# A nanobody against Schistosomatidae nuclear transport factor 2

## The starting interface

The target is nuclear transport factor 2 from Schistosomatidae, and the binder is a 122-residue nanobody, numbered sequentially rather than by an antibody scheme. Every structure and binding effect described here is computed, not measured.

Target sequence: MSNYMLYPENYHELGASFVTQYYHFMQVDRNSVDTFYHPQARMTYEGQEIVGKDKIAEKFRSLPANTIQIVTTSVDVHPCENSILILVRGQLKCDEDPILPFCEMFFLRKFGNCFLISDSMFRLSLHNF

Starting design: QVQLVESGGGVVQAGGSLRLSCAASGSISGDSAFAWYRQAPGNVRRLVAAIRIKKGKINYEDSVRGRFTISRDNAENTVSLQMNSLKPEDTAIYYCNVLSLKPLREDEVPSWGQGTQVTVSS

Computed backbone of the complex, before any changes:
């Protein structure tokens, strides 16, 4: 029988704490946020699939923004076996550009006593209809 | 596990000053940052100022740059926010936190405290 019932009882606090730390460093030290990713992590960024921590770091360095301000408007957190699934809705502002809404998903897997991003998906929440 | 207690809030007139303090207990790694966030009524919590512990790099939100000063006492694990030239739009609950540039540990889960209220009357 799998251990699917063994999950961190404080998963809401774990997820919220991760989101706070991740977006803080995205705003103030974007070149170091690969620290949160597993070496073989998969990220989909606006439809582009990127595999590997080093490739993910390269993607963040290549983004054509000098400053990024981020606020989160909602954070949903579920336990998933010994892992944590997080859905974030928020707003970002790159440099002096208009504020854009976004959503982002993180799947944090447990390795030893630590959680690392194994999967993430990022989308601007743009709809002109 | 780091515990954080904010203090120093209050009611002041526009143009006045306040000094917020945050006492941290426990061991704090050098790859961490002390940060002040604030939440105004009806709004989300936003970054105000941060200071990296080992590197000393300081970041400020644009609206407070030149008016607020974040500082840290290395010997006492305290961080302060000196707030000068206060404006009514600075009215908010102010929270401190210690943010780590490292993977989250299952047994080390900080949470936001009650914060300290700052009210700036016109």
């Amino acid at each position: 029988m799998s251990n699917y019932m063994l999950y961190p009882e404080n998963y809401h606090e774990l997820g919220a704490s991760f989101v706070t730390q991740y977006y803080h460093f995205m705003q103030v030290d974007r070149n170091s946020v690969d620290t949160f990713y597993h070496p073989q992590a998969r990220m989909t960024y606006e439809g582009q699939e990127i595999v590997g921590k080093d490739k993910i770091a390269e993607k963040f360095r290549s983004l054509p923004a000098n400053t990024i301000q981020i606020v989160t408007t909602s954070v949903d957190v579920h336990p998933c076996e010994n892992s944590i699934l997080i859905l974030v809705r928020g707003q970002l502002k790159c440099d002096e550009d208009p504020i854009l809404p976004f959503c982002e998903m993180f799947f944090l897997r447990k390795f030893g006593n630590c959680f690392l991003i194994s999967d993430s998906m990022f989308r601007l929440s743009l709809h002109n209809f | 596990q780091v515990q954080l207690v904010e203090s120093g809030g209050g009611v002041v007139q526009a143009g006045g000053s306040l000094r917020l303090s945050c006492a941290a207990s426990g061991s704090i790694s050098g790859d961490s940052a002390f940060a002040w966030y604030r939440q105004a009524p009806g709004n989300v919590r936003r970054l105000v100022a941060a200071i990296r512990i080992k590197k000393g790099k300081i970041n400020y939100e644009d609206s407070v740059r030149g008016r607020f000063t974040i500082s840290r006492d290395n010997a006492e694990n305290t961080v302060s926010l000196q707030m000068n030239s206060l404006k009514p739009e600075d009215t908010a609950i102010y929270y401190c936190n210690v943010l780590s540039l490292k993977p989250l540990r299952e047994d080390e889960v900080p949470s936001w405290g009650q914060g300290t209220q700052v009210t700036v009357s016109s």

The binder's CDR3 makes much of the contact. Its L101 lies against target F25, S32 and F36, P103 against C114 and L116, and L104 against L14 and F18. Binder L104 and E106 pair their backbones with target F115 and N113, and E106 forms a salt bridge with K110. Outside CDR3, binder R52 forms a salt bridge with target D29, and framework Y37 hydrogen-bonds to target H24.

Each design alters the parent sequence, meaning the best so far, and is compared with it. Changes always name binder residues.

## CDR3 and the surface facing H24

The first design combines A50V and L104N. A50 in CDR2 grazes target H24, while L104 rests on L14 and F18. Bottom line: much poorer predicted binding. V50 presses on H24, and binder Y37 loses its hydrogen bond there. N104 keeps the backbone pairing and hydrogen-bonds to target L14, S17 and Q21, but gives up the nonpolar contacts. Polar bonds may be a poor substitute in this greasy spot, though either change could be responsible.

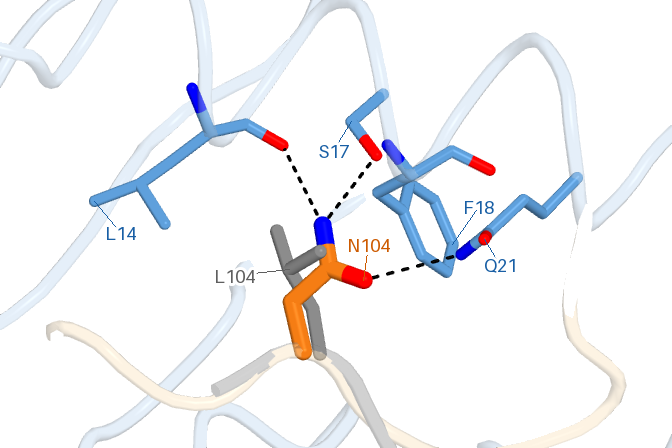
L104N with target L14, S17, F18 and Q21, showing the old side chain in gray, the new one in orange and target residues in blue. Each close-up shows one of several predicted models, with close polar atoms joined by dashes; the text goes by what most predictions agree on, which may be fewer bonds.

Next come L101K and D107W. L101 touches target F25, S32 and F36, and D107 hydrogen-bonds to N113. According to the prediction, the pair makes the binder far worse at holding the target. K101 gains a backbone bond to target T35 but loses F36, and W107 merely leans on N113. A charge among aromatic rings and a lost hydrogen bond are both plausible costs.

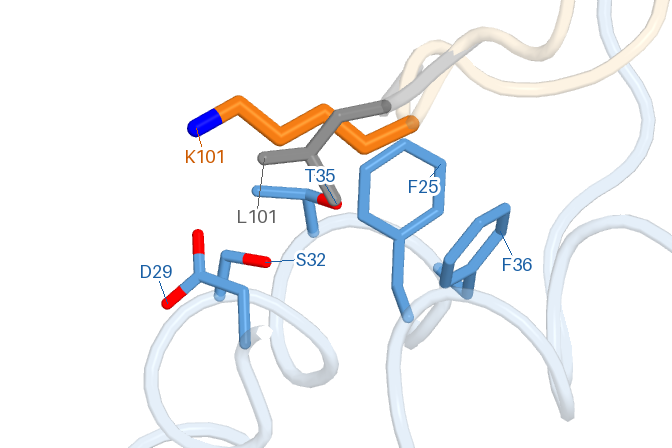
L101K with target F25, D29, S32, T35 and F36.

A35Y and K57T replace a CDR1 residue that skims target H24 and a CDR2 residue that skims V28. This variant is expected to bind much worse. Y35 meets H24, T57 has no lasting contact, and binder W112 leaves target T20. The large ring may hold the framework away from the helix.

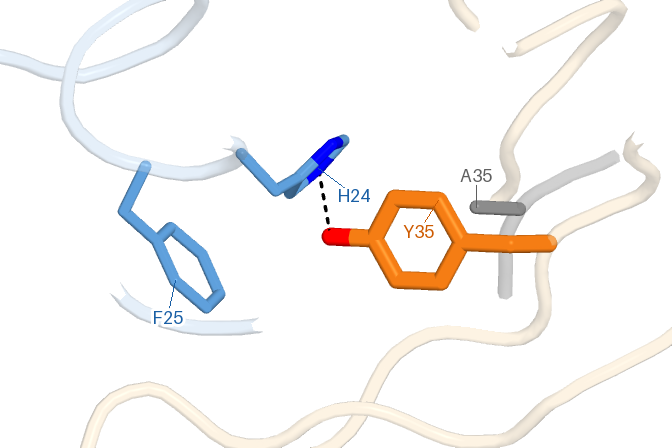
A35Y with target H24 and F25.

K57Y is paired with R105L, whose arginine only brushes target L14, N113 and C114. The bottom line is poorer predicted binding. L105 settles against C114, Y57 finds no steady partner, and binder V44 loses target V71. These contacts offer no clear explanation.

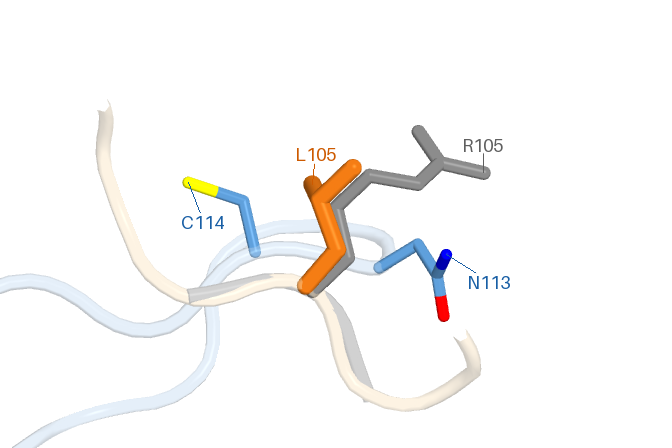
R105L with target N113 and C114.

L101G and V109P alter the leucine beside target F25 and F36 and the valine against E13 and L14. The prediction has this binder holding the target less well. G101 makes only backbone bonds, to target Q21 and T35, and P109 just reaches N10. Losing nonpolar contact at both places is the likely cost.

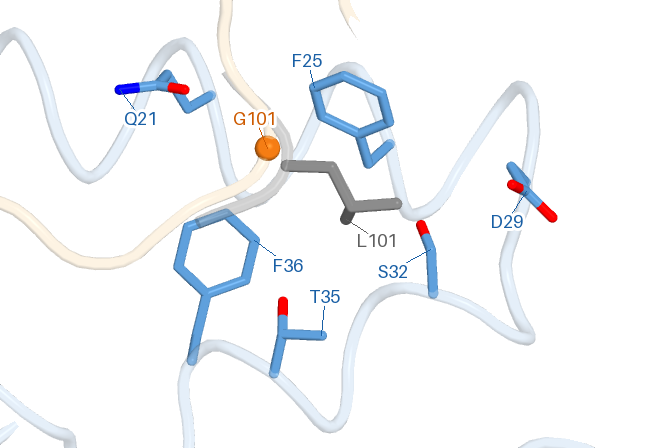
L101G with target Q21, F25, D29, S32, T35 and F36.

## CDR3 along the helix from E13 to F25

Still on the starting sequence, V109L comes with P110A. V109 contacts target E13 and L14, and P110 is at the edge of S17. This variant is predicted to bind better, and it becomes the parent sequence. L109 extends to S17, and the backbone of A110 hydrogen-bonds to that serine. Longer reach and release from the proline ring may seat the loop more closely, but the two effects cannot be separated.

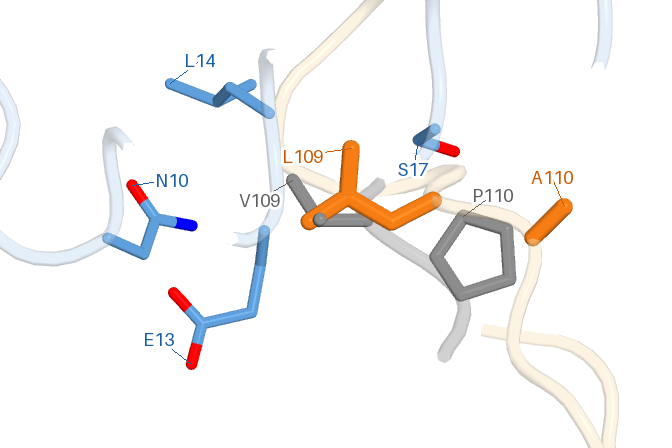
V109L and P110A with target N10, E13, L14 and S17.

P103F and R105S follow. P103 sits against target C114 and L116, and R105 now lies along N113 and C114. Bottom line: predicted binding is weaker. F103 moves to target L14, S17, F18, L108 and F115, pairing its backbone with F115, while S105 pairs with N113. Binder L104 loses L14, suggesting that the loop has slipped and the ring has taken the leucine's place.

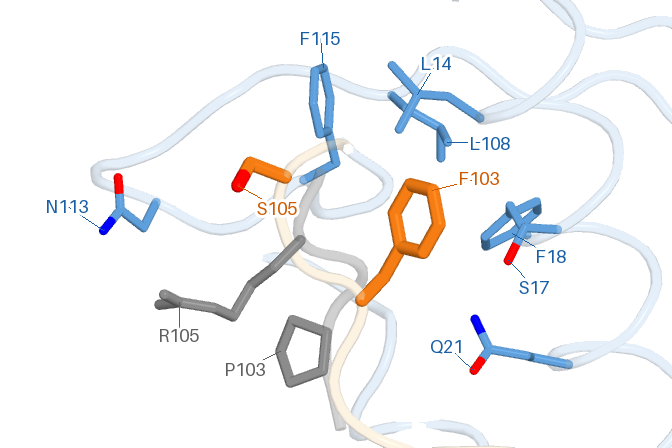
P103F and R105S with target L14, S17, F18, Q21, L108, N113 and F115.

S100V alone replaces a residue whose backbone hydrogen-bonds to target Q21. According to the prediction, the binder is no better or worse at holding the target, and the serine stays. V100 loses that bond and only grazes Q21 and F25. The bond may matter little, or small contact gains elsewhere may offset it.

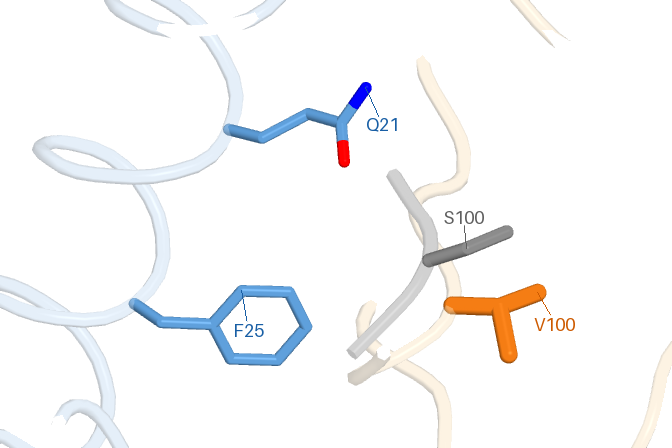
S100V with target Q21 and F25.

S100P is then combined with S32G, at a CDR1 position with no steady target contact. The variant is expected to bind better, and both changes enter the parent sequence. P100 keeps the backbone bond to target Q21, G32 comes just within reach of F25, and binder D62 settles against target Q69. Proline may steady the loop in its bound shape, although the glycine could equally contribute.

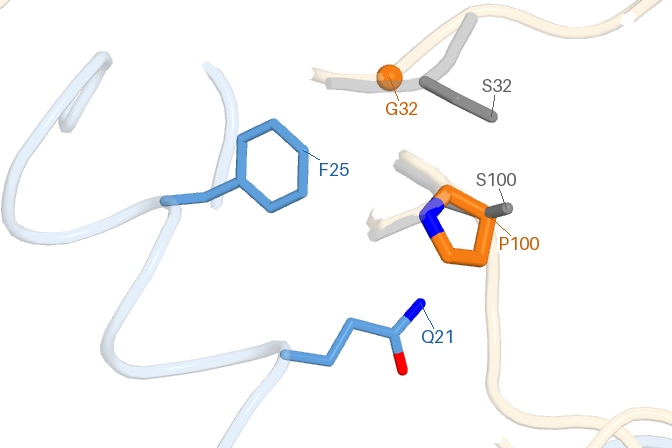
S100P and S32G with target Q21 and F25.

## The middle of CDR3 and neighbouring loops

L101S and P103G shrink the leucine, now touching target F25, S32, T35 and F36, and the proline against C114 and L116. The bottom line is far poorer predicted binding. S101 retains F25 and makes a backbone bond to T35, but G103 only skims its surroundings, and binder D62 loses target Q69. The loop probably gives up both nonpolar surface and rigidity.

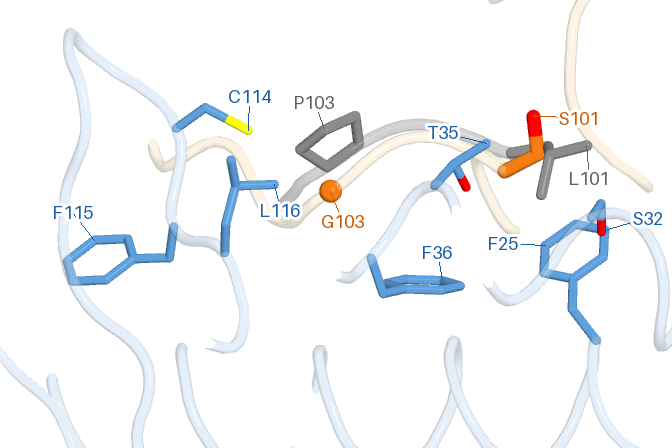
L101S and P103G with target F25, S32, T35, F36, C114, F115 and L116.

I53L changes a CDR2 residue with no steady target contact. The prediction leaves the binder's hold about the same, and the change is not kept. L53 also stays clear of the target, which fits a mild substitution away from the interface.

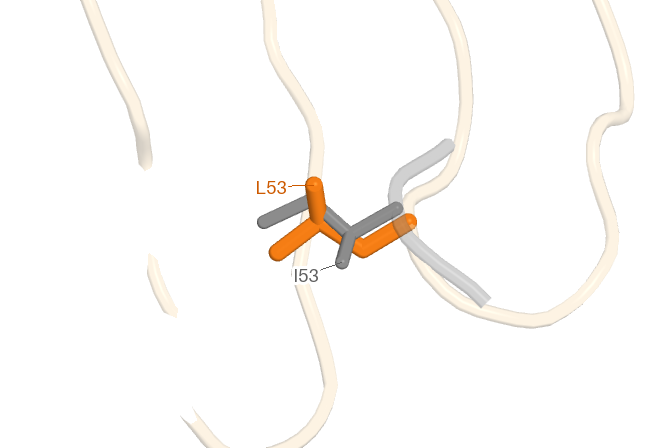
I53L, with no target residue close enough to be drawn.

P103F returns with L109I. The proline touches target C114 and L116, and the leucine E13 and L14. This variant is predicted to bind worse. F103 keeps the proline's partners and adds target T35 and F36, I109 keeps E13 and L14, and binder D62 loses target Q69. The added contact brings no net gain, perhaps because the proline's backbone constraint matters more.

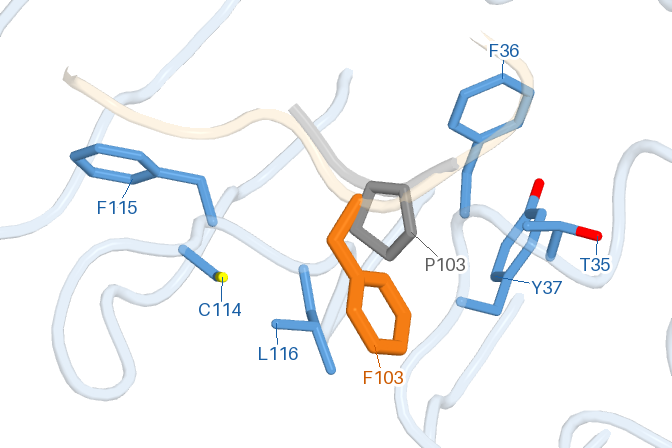
P103F with target T35, F36, Y37, C114, F115 and L116.

A35L and P103I enlarge the alanine near target H24 and replace the proline beside C114 and L116. Bottom line: a large loss of predicted binding. I103 reaches target F18, F36, L108, F115 and L116. L35 meets H24, while binder Y37 loses its bond to H24 and V44 loses target V71. Bulk at position 35 may again displace the framework, and the missing proline may add to the cost.

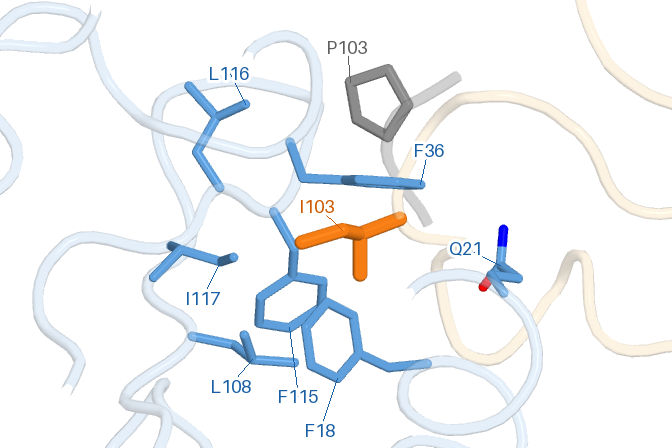
P103I with target F18, Q21, F36, L108, F115, L116 and I117.

L104Y and R105K alter the leucine on target L14 and F18 and the arginine on C114. According to the prediction, they make the binder worse at holding the target. Y104 keeps the leucine's contacts and backbone pairing, adds contact with target S17 and F115, and hydrogen-bonds to L14 and S17. K105 stays on C114. The contacts do not explain the decline, though tyrosine may be too large or polar here.

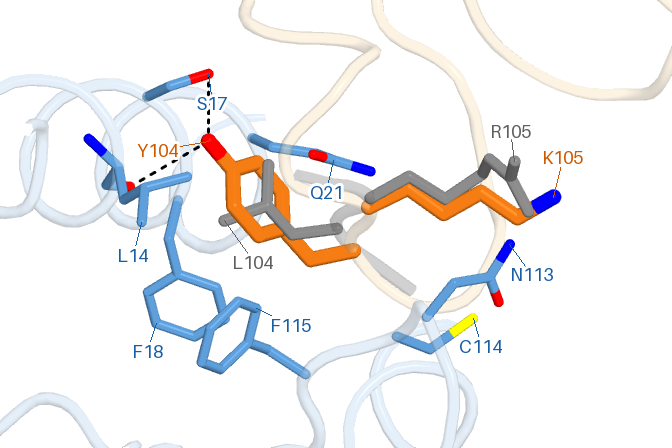
L104Y and R105K with target L14, S17, F18, Q21, N113, C114 and F115.

## The face around Q21, H24 and T35

A35I and L99Y change the alanine bordering target H24 and the CDR3 leucine against T20 and H24. The variant is expected to bind far worse. I35 contacts H24, and Y99 trades H24 for Q21. Binder Y37, V44 and L47 lose target H24, V71 and Q27, respectively. Crowding is again a reasonable inference, although position 35 is never changed alone.

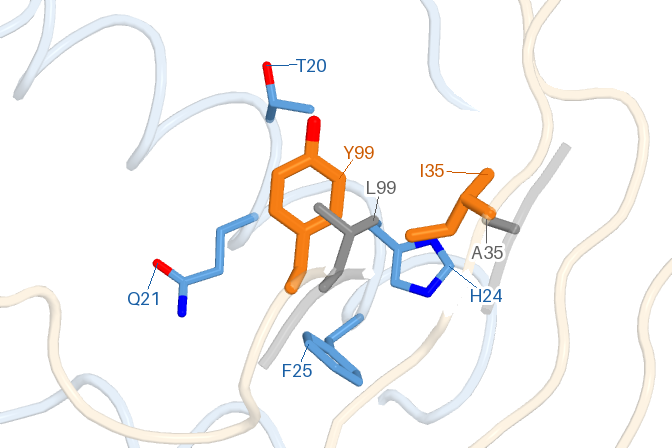
L99Y and A35I with target T20, Q21, H24 and F25.

K102G removes a side chain from a residue whose backbone hydrogen-bonds to target Q21. The bottom line is improved predicted binding, and this design becomes the parent sequence. G102 bonds to target T35 instead. Binder P100 closes on Q21, L104 reaches S17, and K57 bonds to the backbone of V28, although D62 loses Q69. Glycine probably permits a turn that seats its neighbours better.

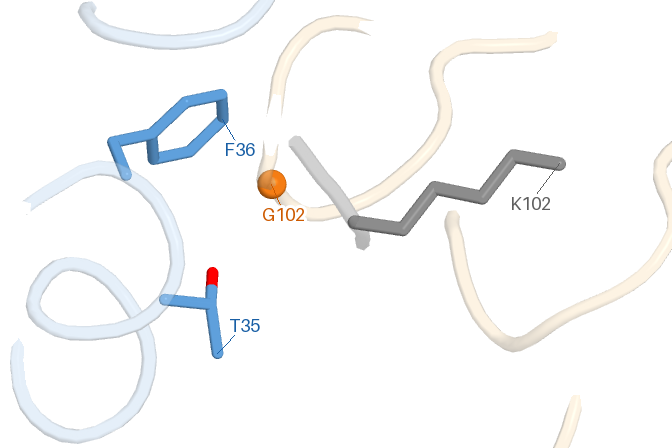
K102G with target T35 and F36.

G102E puts a side chain back on the residue now bonded to target T35. The prediction makes this binder worse at holding the target. The backbone of E102 returns to target Q21, and binder P100 loses its close fit there. Lysine and glutamate both trail glycine despite opposite charges, which points to backbone freedom or lack of room.

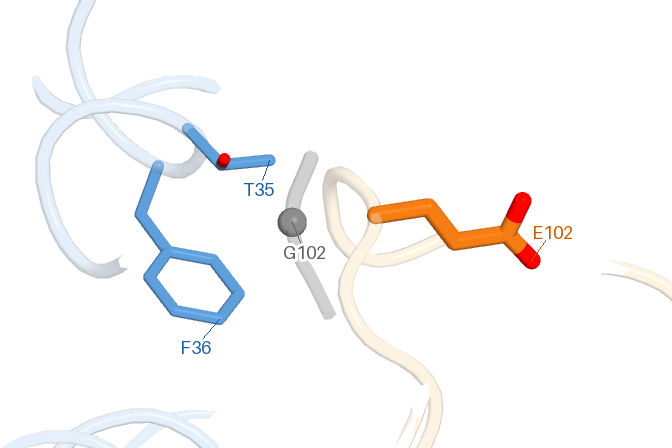
G102E with target T35 and F36.

R52Y and L99F replace the arginine that touches target F25 and forms a salt bridge with D29, and the leucine on T20 and H24. This variant is predicted to bind worse. Y52 keeps F25 but offers D29 a neutral hydrogen bond, while F99 adds target Q21 and F25. Binder G102 switches from T35 back to Q21. The lost charge pair or the shifted loop could each account for the decline.

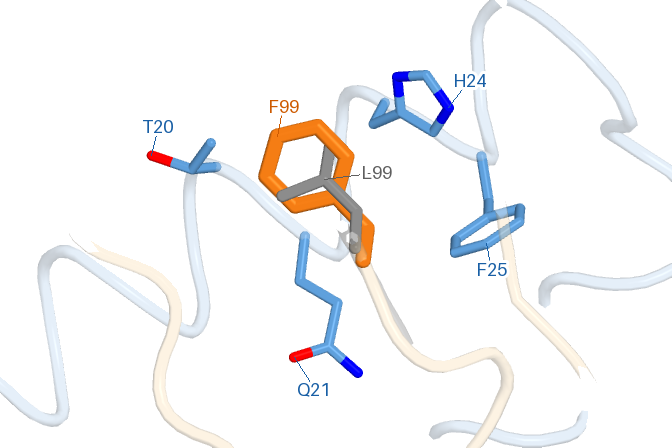
L99F with target T20, Q21, H24 and F25.

## What this target wants

The best design carries S32G, S100P, K102G, V109L and P110A. It is predicted to bind far better than the starting design, and its modelled interface is a confident one.

Final design: QVQLVESGGGVVQAGGSLRLSCAASGSISGDGAFAWYRQAPGNVRRLVAAIRIKKGKINYEDSVRGRFTISRDNAENTVSLQMNSLKPEDTAIYYCNVLPLGPLREDELASWGQGTQVTVSS

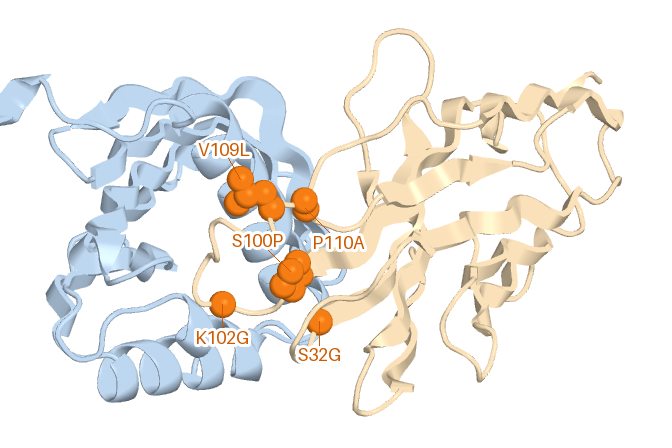
The whole final complex, with the target in pale blue, the binder in pale orange and side chains that differ from the start as orange spheres.

The predictions favor medium-sized nonpolar side chains along CDR3: L99 on target T20 and H24, L101 beside F25, L104 against L14 and F18, and L109 along E13, L14 and S17. They also favor a particular loop shape, with proline at 100 and 103, glycine at 102 and alanine at 110. Of these preferences, only the glycine's benefit is isolated by single changes.

The favored designs keep the backbone pairing of binder 104 and 106 with target F115 and N113, the salt bridges from binder E106 to K110 and R52 to D29, and the hydrogen bond from binder Y37 to H24. With the caution that these trends come from paired changes, the predictions argue against bulk at binder position 35, aromatic rings at 99, 103 or 104, and polar or very small residues in place of L101, as well as asparagine at 104. On this surface, extra contacts often come with poorer predicted binding, and the fit of the loop appears to matter more.